# Binding around a histidine on a lipocalin-like protein

A loop histidine sat at the heart of this site on a lipocalin-like domain-containing protein from Algoriphagus. An 85-residue minibinder laid its fourth helix against it, meeting it with both packing and hydrogen bonds. All structures and binding effects described here were computed, not measured.

Target sequence: MKTVLLTFLFFLCYTLTFGQKLLGNWEWIENTEERSFRVTLFQDQDKSSSKSLIKGIHCGEYYNRGRVDCASTTSMILKPGELPNSWTGSINSNFSGETSKIRVTYIPDKDQLSWEIINPSGQFYFPHDAILKRENSL

Starting binder: SIAELAEQGEEAFEYFKANGFLKFDDPEQEELAMKIAKEIAQPGALEKIKAYVAKYPKGSSERNALKDFVYDLAKLPGVKINLSQ

Predicted complex (target, then binder):
Amino acid sequence: MKTVLLTFLFFLCYTLTFGQKLLGNWEWIENTEERSFRVTLFQDQDKSSSKSLIKGIHCGEYYNRGRVDCASTTSMILKPGELPNSWTGSINSNFSGETSKIRVTYIPDKDQLSWEIINPSGQFYFPHDAILKRENSL
Amino acid sequence: SIAELAEQGEEAFEYFKANGFLKFDDPEQEELAMKIAKEIAQPGALEKIKAYVAKYPKGSSERNALKDFVYDLAKLPGVKINLSQ
């Protein structure tokens, strides 16, 4: 009984902590003039929905901004994955209009995200995989 | 045919390089991209191309450049390469 209760409490703390940790502004750790990528992840308390989904807006700029794939409105939706620190969902390219399937994993040791496209679709200009760090504020 | 697709892959490589869509600062990366272009339609290409891509760390800019090129080549009719796993 103690072991079951402790396991349950640990699971609750784990899921609540990592869900909140996704929120904010993230950028590719290997950003360059040639390729850059950033995402903003947020949670709106949507009045039309009782769900707290993690939503996002992305911006990829490739080839010294010769190819730009940036959203002005919500382009990403994430839901909890099968693992506690994993989220799966979608990203819609502003370049092609096609939607790709993604996985985002929170890395608690470094406060970073692992970004992966797990089902690419259409032409896009953002990475197939990346490690994202928190964007430095002013 | 396999030979025709390899020729198209090499033409795509030269076009993308000449236009700055494939910028390789590393001669080994450029060599790997050309190997990918030549081999994209061959039997067993998937495992070889995975090995070429894996020479660079996950999430690196170099690995993504190779993955971008493979993804572009996979749009050629008859190419059935999917690196997503």

Each change was made to the working design, the best binder so far.

## Helix 4 and the loop leading into it

The first design put methionine in place of the binder's Asn64, and predicted affinity was far lower. On helix 4, the asparagine had rested against target Trp28 and Pro127 and hydrogen-bonded to the backbone of target Asp129 and His128, the central histidine. Methionine has no amide to make such bonds, which may be why the binder could not be placed reliably.

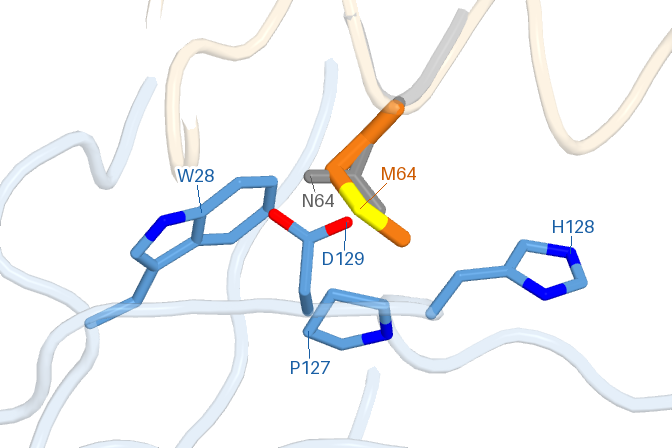
Methionine (orange) in place of Asn64 (gray), overlaid on the earlier pose, with target Trp28, Pro127, His128 and Asp129 in blue. Each close-up shows one of several predicted models, with close polar atoms joined by dashes; the text counts only contacts that most of the models share.

Leucine in place of Asp68, a turn along the helix, was predicted to destabilize the complex severely. The aspartate had formed a salt bridge with target Arg35 and a hydrogen bond with target His128. Leucine has a similar branched shape but can make neither, and the binding arrangement became uncertain.

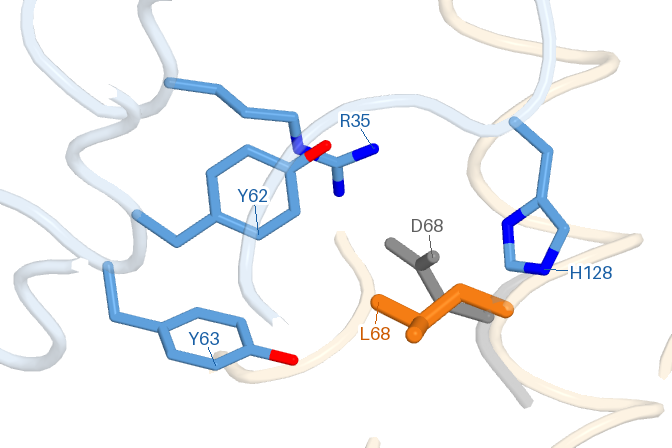
Leucine in place of Asp68, with target Arg35, Tyr62, Tyr63 and His128.

With asparagine in place of Gly59, in the preceding loop, the predicted effect was strongly negative. The glycine backbone had hydrogen-bonded to target Trp28 and Asp129. No dependable complex emerged, perhaps because so close an approach leaves no room for a side chain.

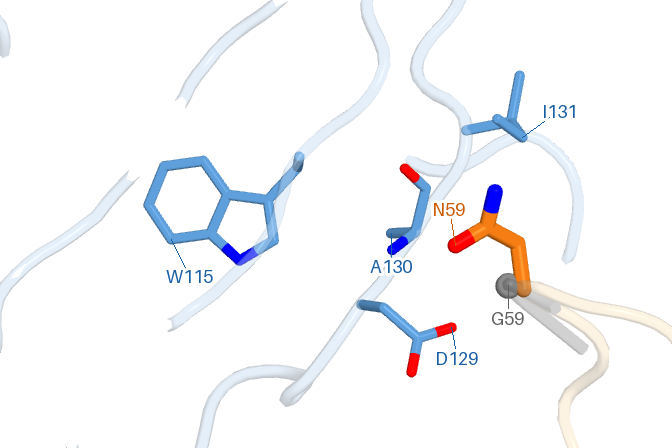
Asparagine in place of Gly59, overlaid on the earlier pose near target Trp115, Asp129, Ala130 and Ile131.

Arginine in place of Gly59, together with glutamate in place of Lys75, was expected to hurt badly. On helix 4, the lysine had donated a hydrogen bond to target Gln123. Glutamate reverses its charge, while arginine may crowd the loop. The binder's position was unresolved, and either change could have been responsible.

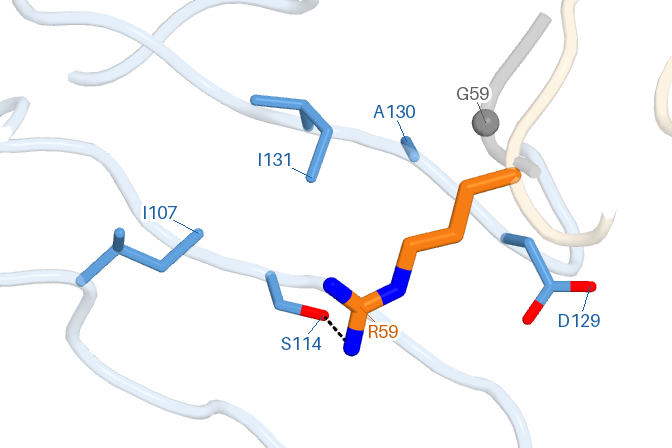
Arginine in place of Gly59, with target Ile107, Ser114, Asp129, Ala130 and Ile131.

Alanine in place of Ser60 and threonine in place of Ser61 gave much lower predicted affinity. These serines, where the loop enters helix 4, had only grazed the target around Trp28 and Glu30. Such light contacts did not explain why the pair left no trustworthy pose.

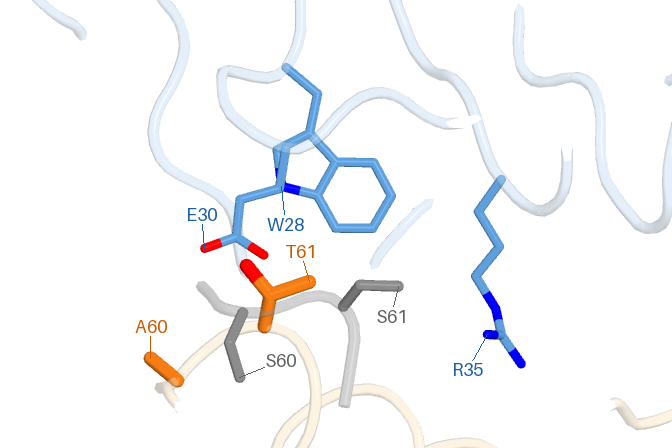
Alanine in place of Ser60 and threonine in place of Ser61, overlaid on the earlier pose beside target Trp28, Glu30 and Arg35.

## A separate loop and the face of helix 4

Glutamine in place of Phe21 left predicted affinity about the same. This loop phenylalanine had leaned on target Tyr63. Glutamine kept that contact and added a backbone hydrogen bond to it, suggesting that an aromatic ring was optional. The working design kept Phe21.

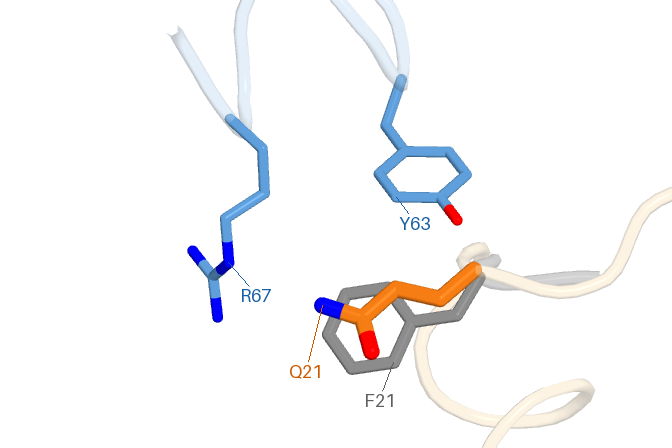
Glutamine in place of Phe21, with target Tyr63 and Arg67.

For serine in place of Lys75, predicted affinity was far lower. Serine is probably too short to reach target Gln123 as lysine had, although the resulting complex was too uncertain to confirm this.

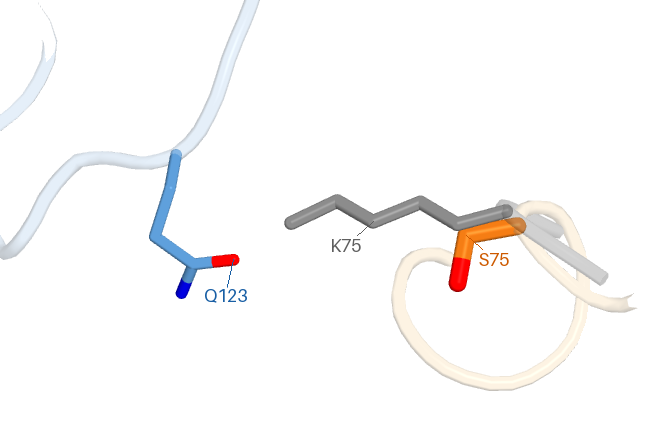
Serine in place of Lys75, with target Gln123.

Tryptophan in place of Asn64 was predicted to destabilize the complex greatly. As with methionine, no clear binding mode remained. Both replacements are larger and greasier than asparagine, so the space between target Trp28 and the backbone at His128 and Asp129 seemed to suit a compact polar group.

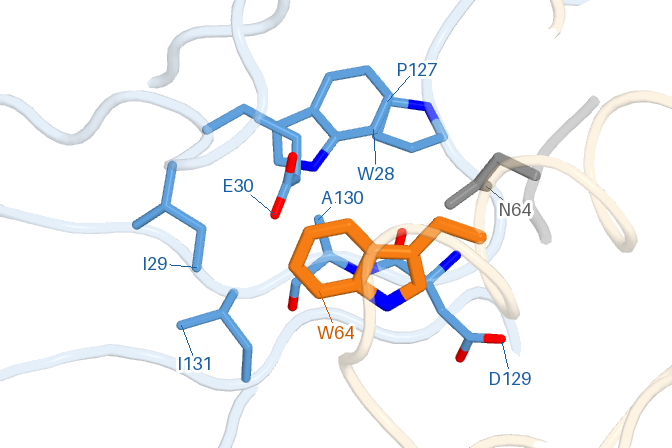
Tryptophan in place of Asn64, among target residues including Trp28, Glu30, Pro127 and Asp129.

Histidine in place of Tyr71, also on helix 4, was expected to hurt. It preserved packing against target Pro120, Phe124 and His128, along with the hydrogen bond to the backbone of target Gly122, but no longer packed against that glycine. The smaller ring probably covered this target loop less fully. The starting binder remained the working design.

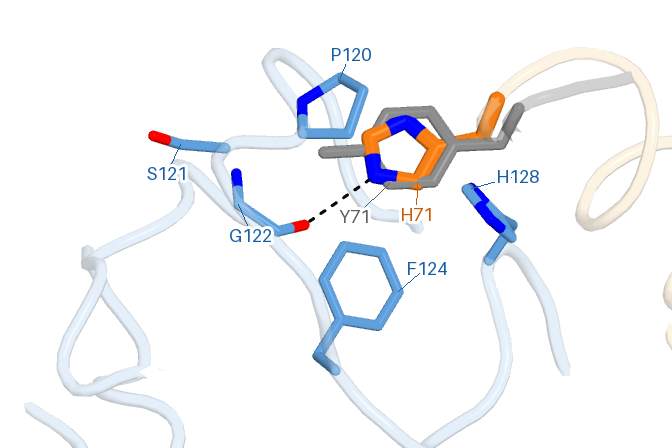
Histidine in place of Tyr71, with target Pro120, Ser121, Gly122, Phe124 and His128.

## The periphery and the lysine contacts

The next design combined leucine in place of Gln29 with alanine in place of Gln85, and predicted affinity was higher. Position 29 lies in helix 2 and position 85 ends the chain. Neither touched the target consistently before or after, so contacts did not explain the gain. Both changes entered the working design.

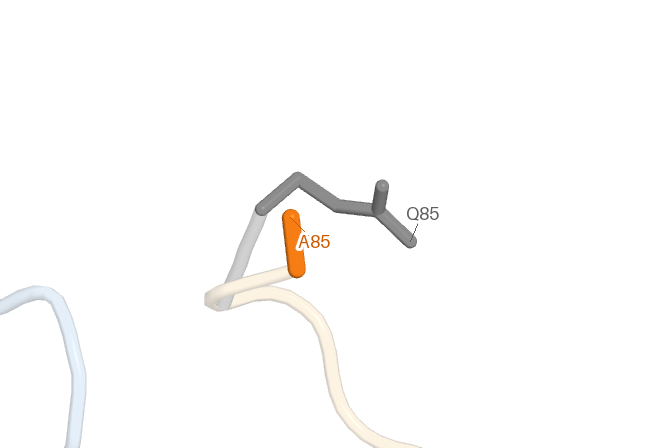
Alanine in place of Gln85, with no target residue near enough to draw.

Proline in place of Lys58 had a roughly neutral predicted effect and was not kept. This loop lysine had lain against target Glu116 and Asp129, forming a salt bridge with the former, while proline retained only the packing on Glu116. Binder Gly59 and Ser61 each lost a backbone hydrogen bond, but binder Arg63, Asn64 and Lys67 settled against target Asp129, possibly compensating.

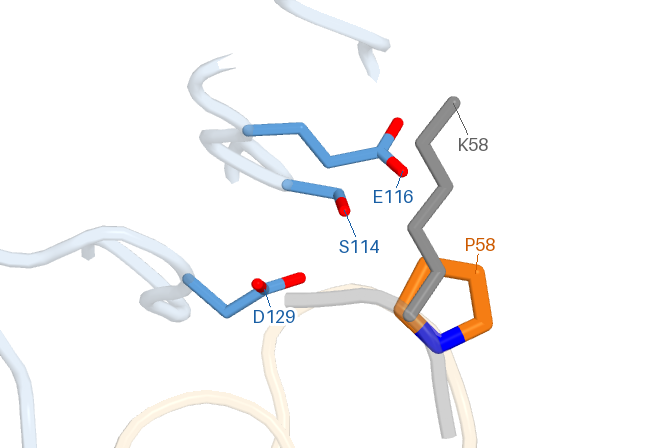
Proline in place of Lys58, with the old binder overlaid on the new pose near target Ser114, Glu116 and Asp129.

With glutamate in place of Lys23, predicted affinity hardly moved. The loop lysine had touched target Glu34, whereas glutamate found no lasting partner. Elsewhere, losses included the salt bridge from binder Lys58 to target Glu116, while binder Arg63 and Asn64 gained packing on target Asp129. Lys23 appeared dispensable, but stayed.

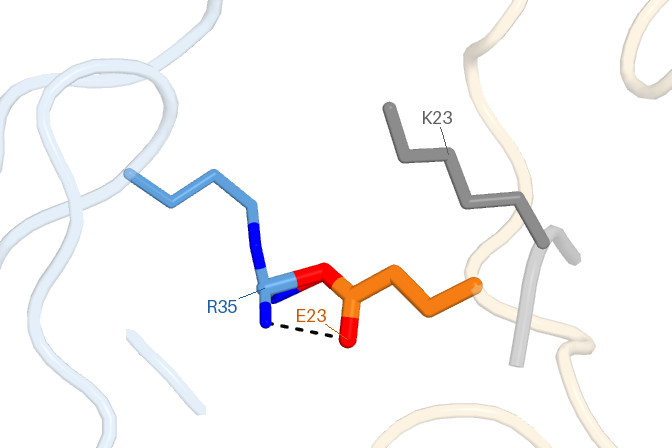
Glutamate in place of Lys23, with the old binder overlaid on the new pose near target Arg35.

Aspartate in place of Lys58 plus arginine in place of Lys67 had a strongly negative predicted effect. The lysines had formed salt bridges with target Glu116 and Asp129, respectively. Aspartate might be repelled by that acidic patch, or arginine might fit poorly on helix 4 beside target His128. The design yielded no reliable structure and was dropped.

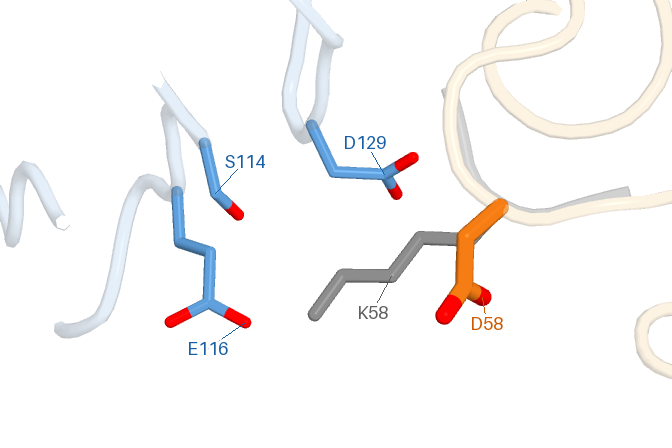
Aspartate in place of Lys58, overlaid on the earlier pose near target Ser114, Glu116 and Asp129.

## The early turns of helix 4 and the tail

Leucine in place of Ser61 was predicted to stabilize the complex. In the working design, serine had offered a backbone hydrogen bond to target Glu30. Leucine instead nestled against target Trp28, Glu30 and Arg35, plausibly burying the tryptophan ring and the carbon stems of the charged residues. Binder Lys58 stopped packing against target Glu116, but the change was carried forward.

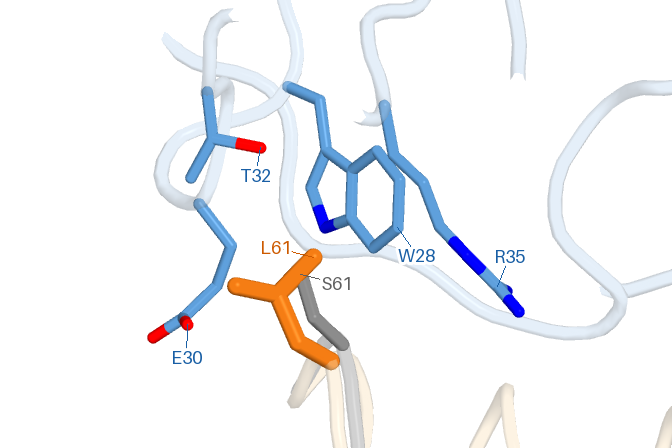
Leucine in place of Ser61, with target Trp28, Glu30, Thr32 and Arg35.

Glutamine in place of Ala85 restored the original tail and left predicted affinity essentially unchanged. Alanine had only brushed target Arg103 and Ile118, and glutamine made no persistent contact. This pointed to binder Leu29 as the likelier source of the earlier paired gain. The working design retained Ala85.

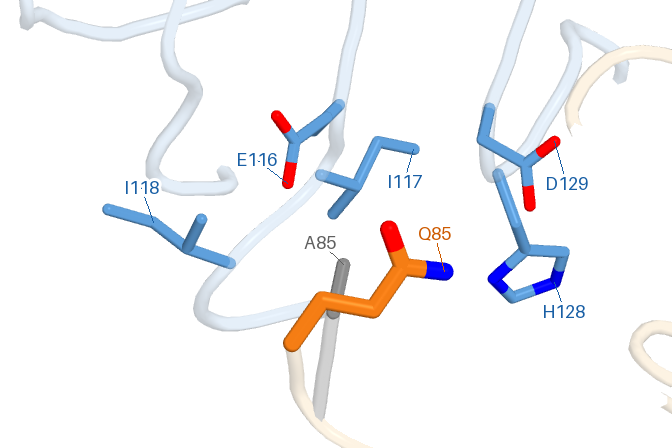
Glutamine in place of Ala85, with target Glu116, Ile117, Ile118, His128 and Asp129.

Histidine in place of Lys67 was expected to help, and it joined the working design. It stayed against target His128 but gave up the salt bridge to target Asp129. Binder Arg63 also lost a salt bridge to that aspartate, while binder Leu61 gained a backbone hydrogen bond to target Glu30. A compact ring may fit against the target's histidine better than a flexible lysine, and exposed salt bridges often contribute little.

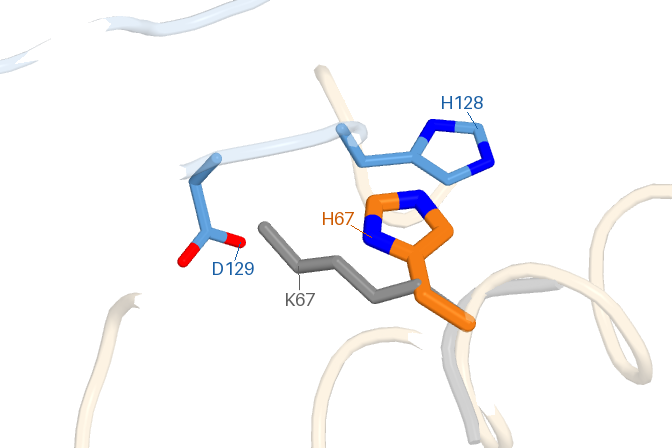
Histidine in place of Lys67, with target His128 and Asp129.

## The whole interface

The best design carried Leu29, Leu61, His67 and Ala85. Its interface was modelled with confidence, and its predicted affinity was far higher than that of the starting binder.

Final binder: SIAELAEQGEEAFEYFKANGFLKFDDPELEELAMKIAKEIAQPGALEKIKAYVAKYPKGSLERNALHDFVYDLAKLPGVKINLSA

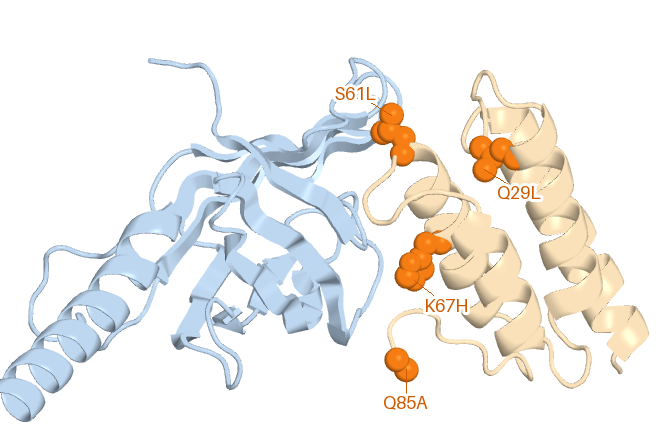
The final complex, with the target pale blue, the binder pale orange and side chains that differ from the start as orange spheres.

The predictions favored an interface carried by binder helix 4: a compact amide at 64 for the target backbone, a carboxylate at 68 for target Arg35 and His128, tyrosine at 71 against the target loop around Gly122, and a long hydrogen-bond donor at 75 for target Gln123. They also preferred hydrophobic leucine at 61 beside target Trp28, histidine at 67 against target His128, and glycine at 59 in the approaching loop. Away from the interface, leucine at 29 probably contributed.

Binder positions 21, 23 and 58 each tolerated a replacement without predicted gain. The predictions argued against bulky hydrophobic residues at 64, a nonpolar one at 68, smaller ones at 71 or 75, and an added side chain at 59. They also disfavored Ala60 with Thr61 and Asp58 with Arg67, although those changes were assessed only as pairs.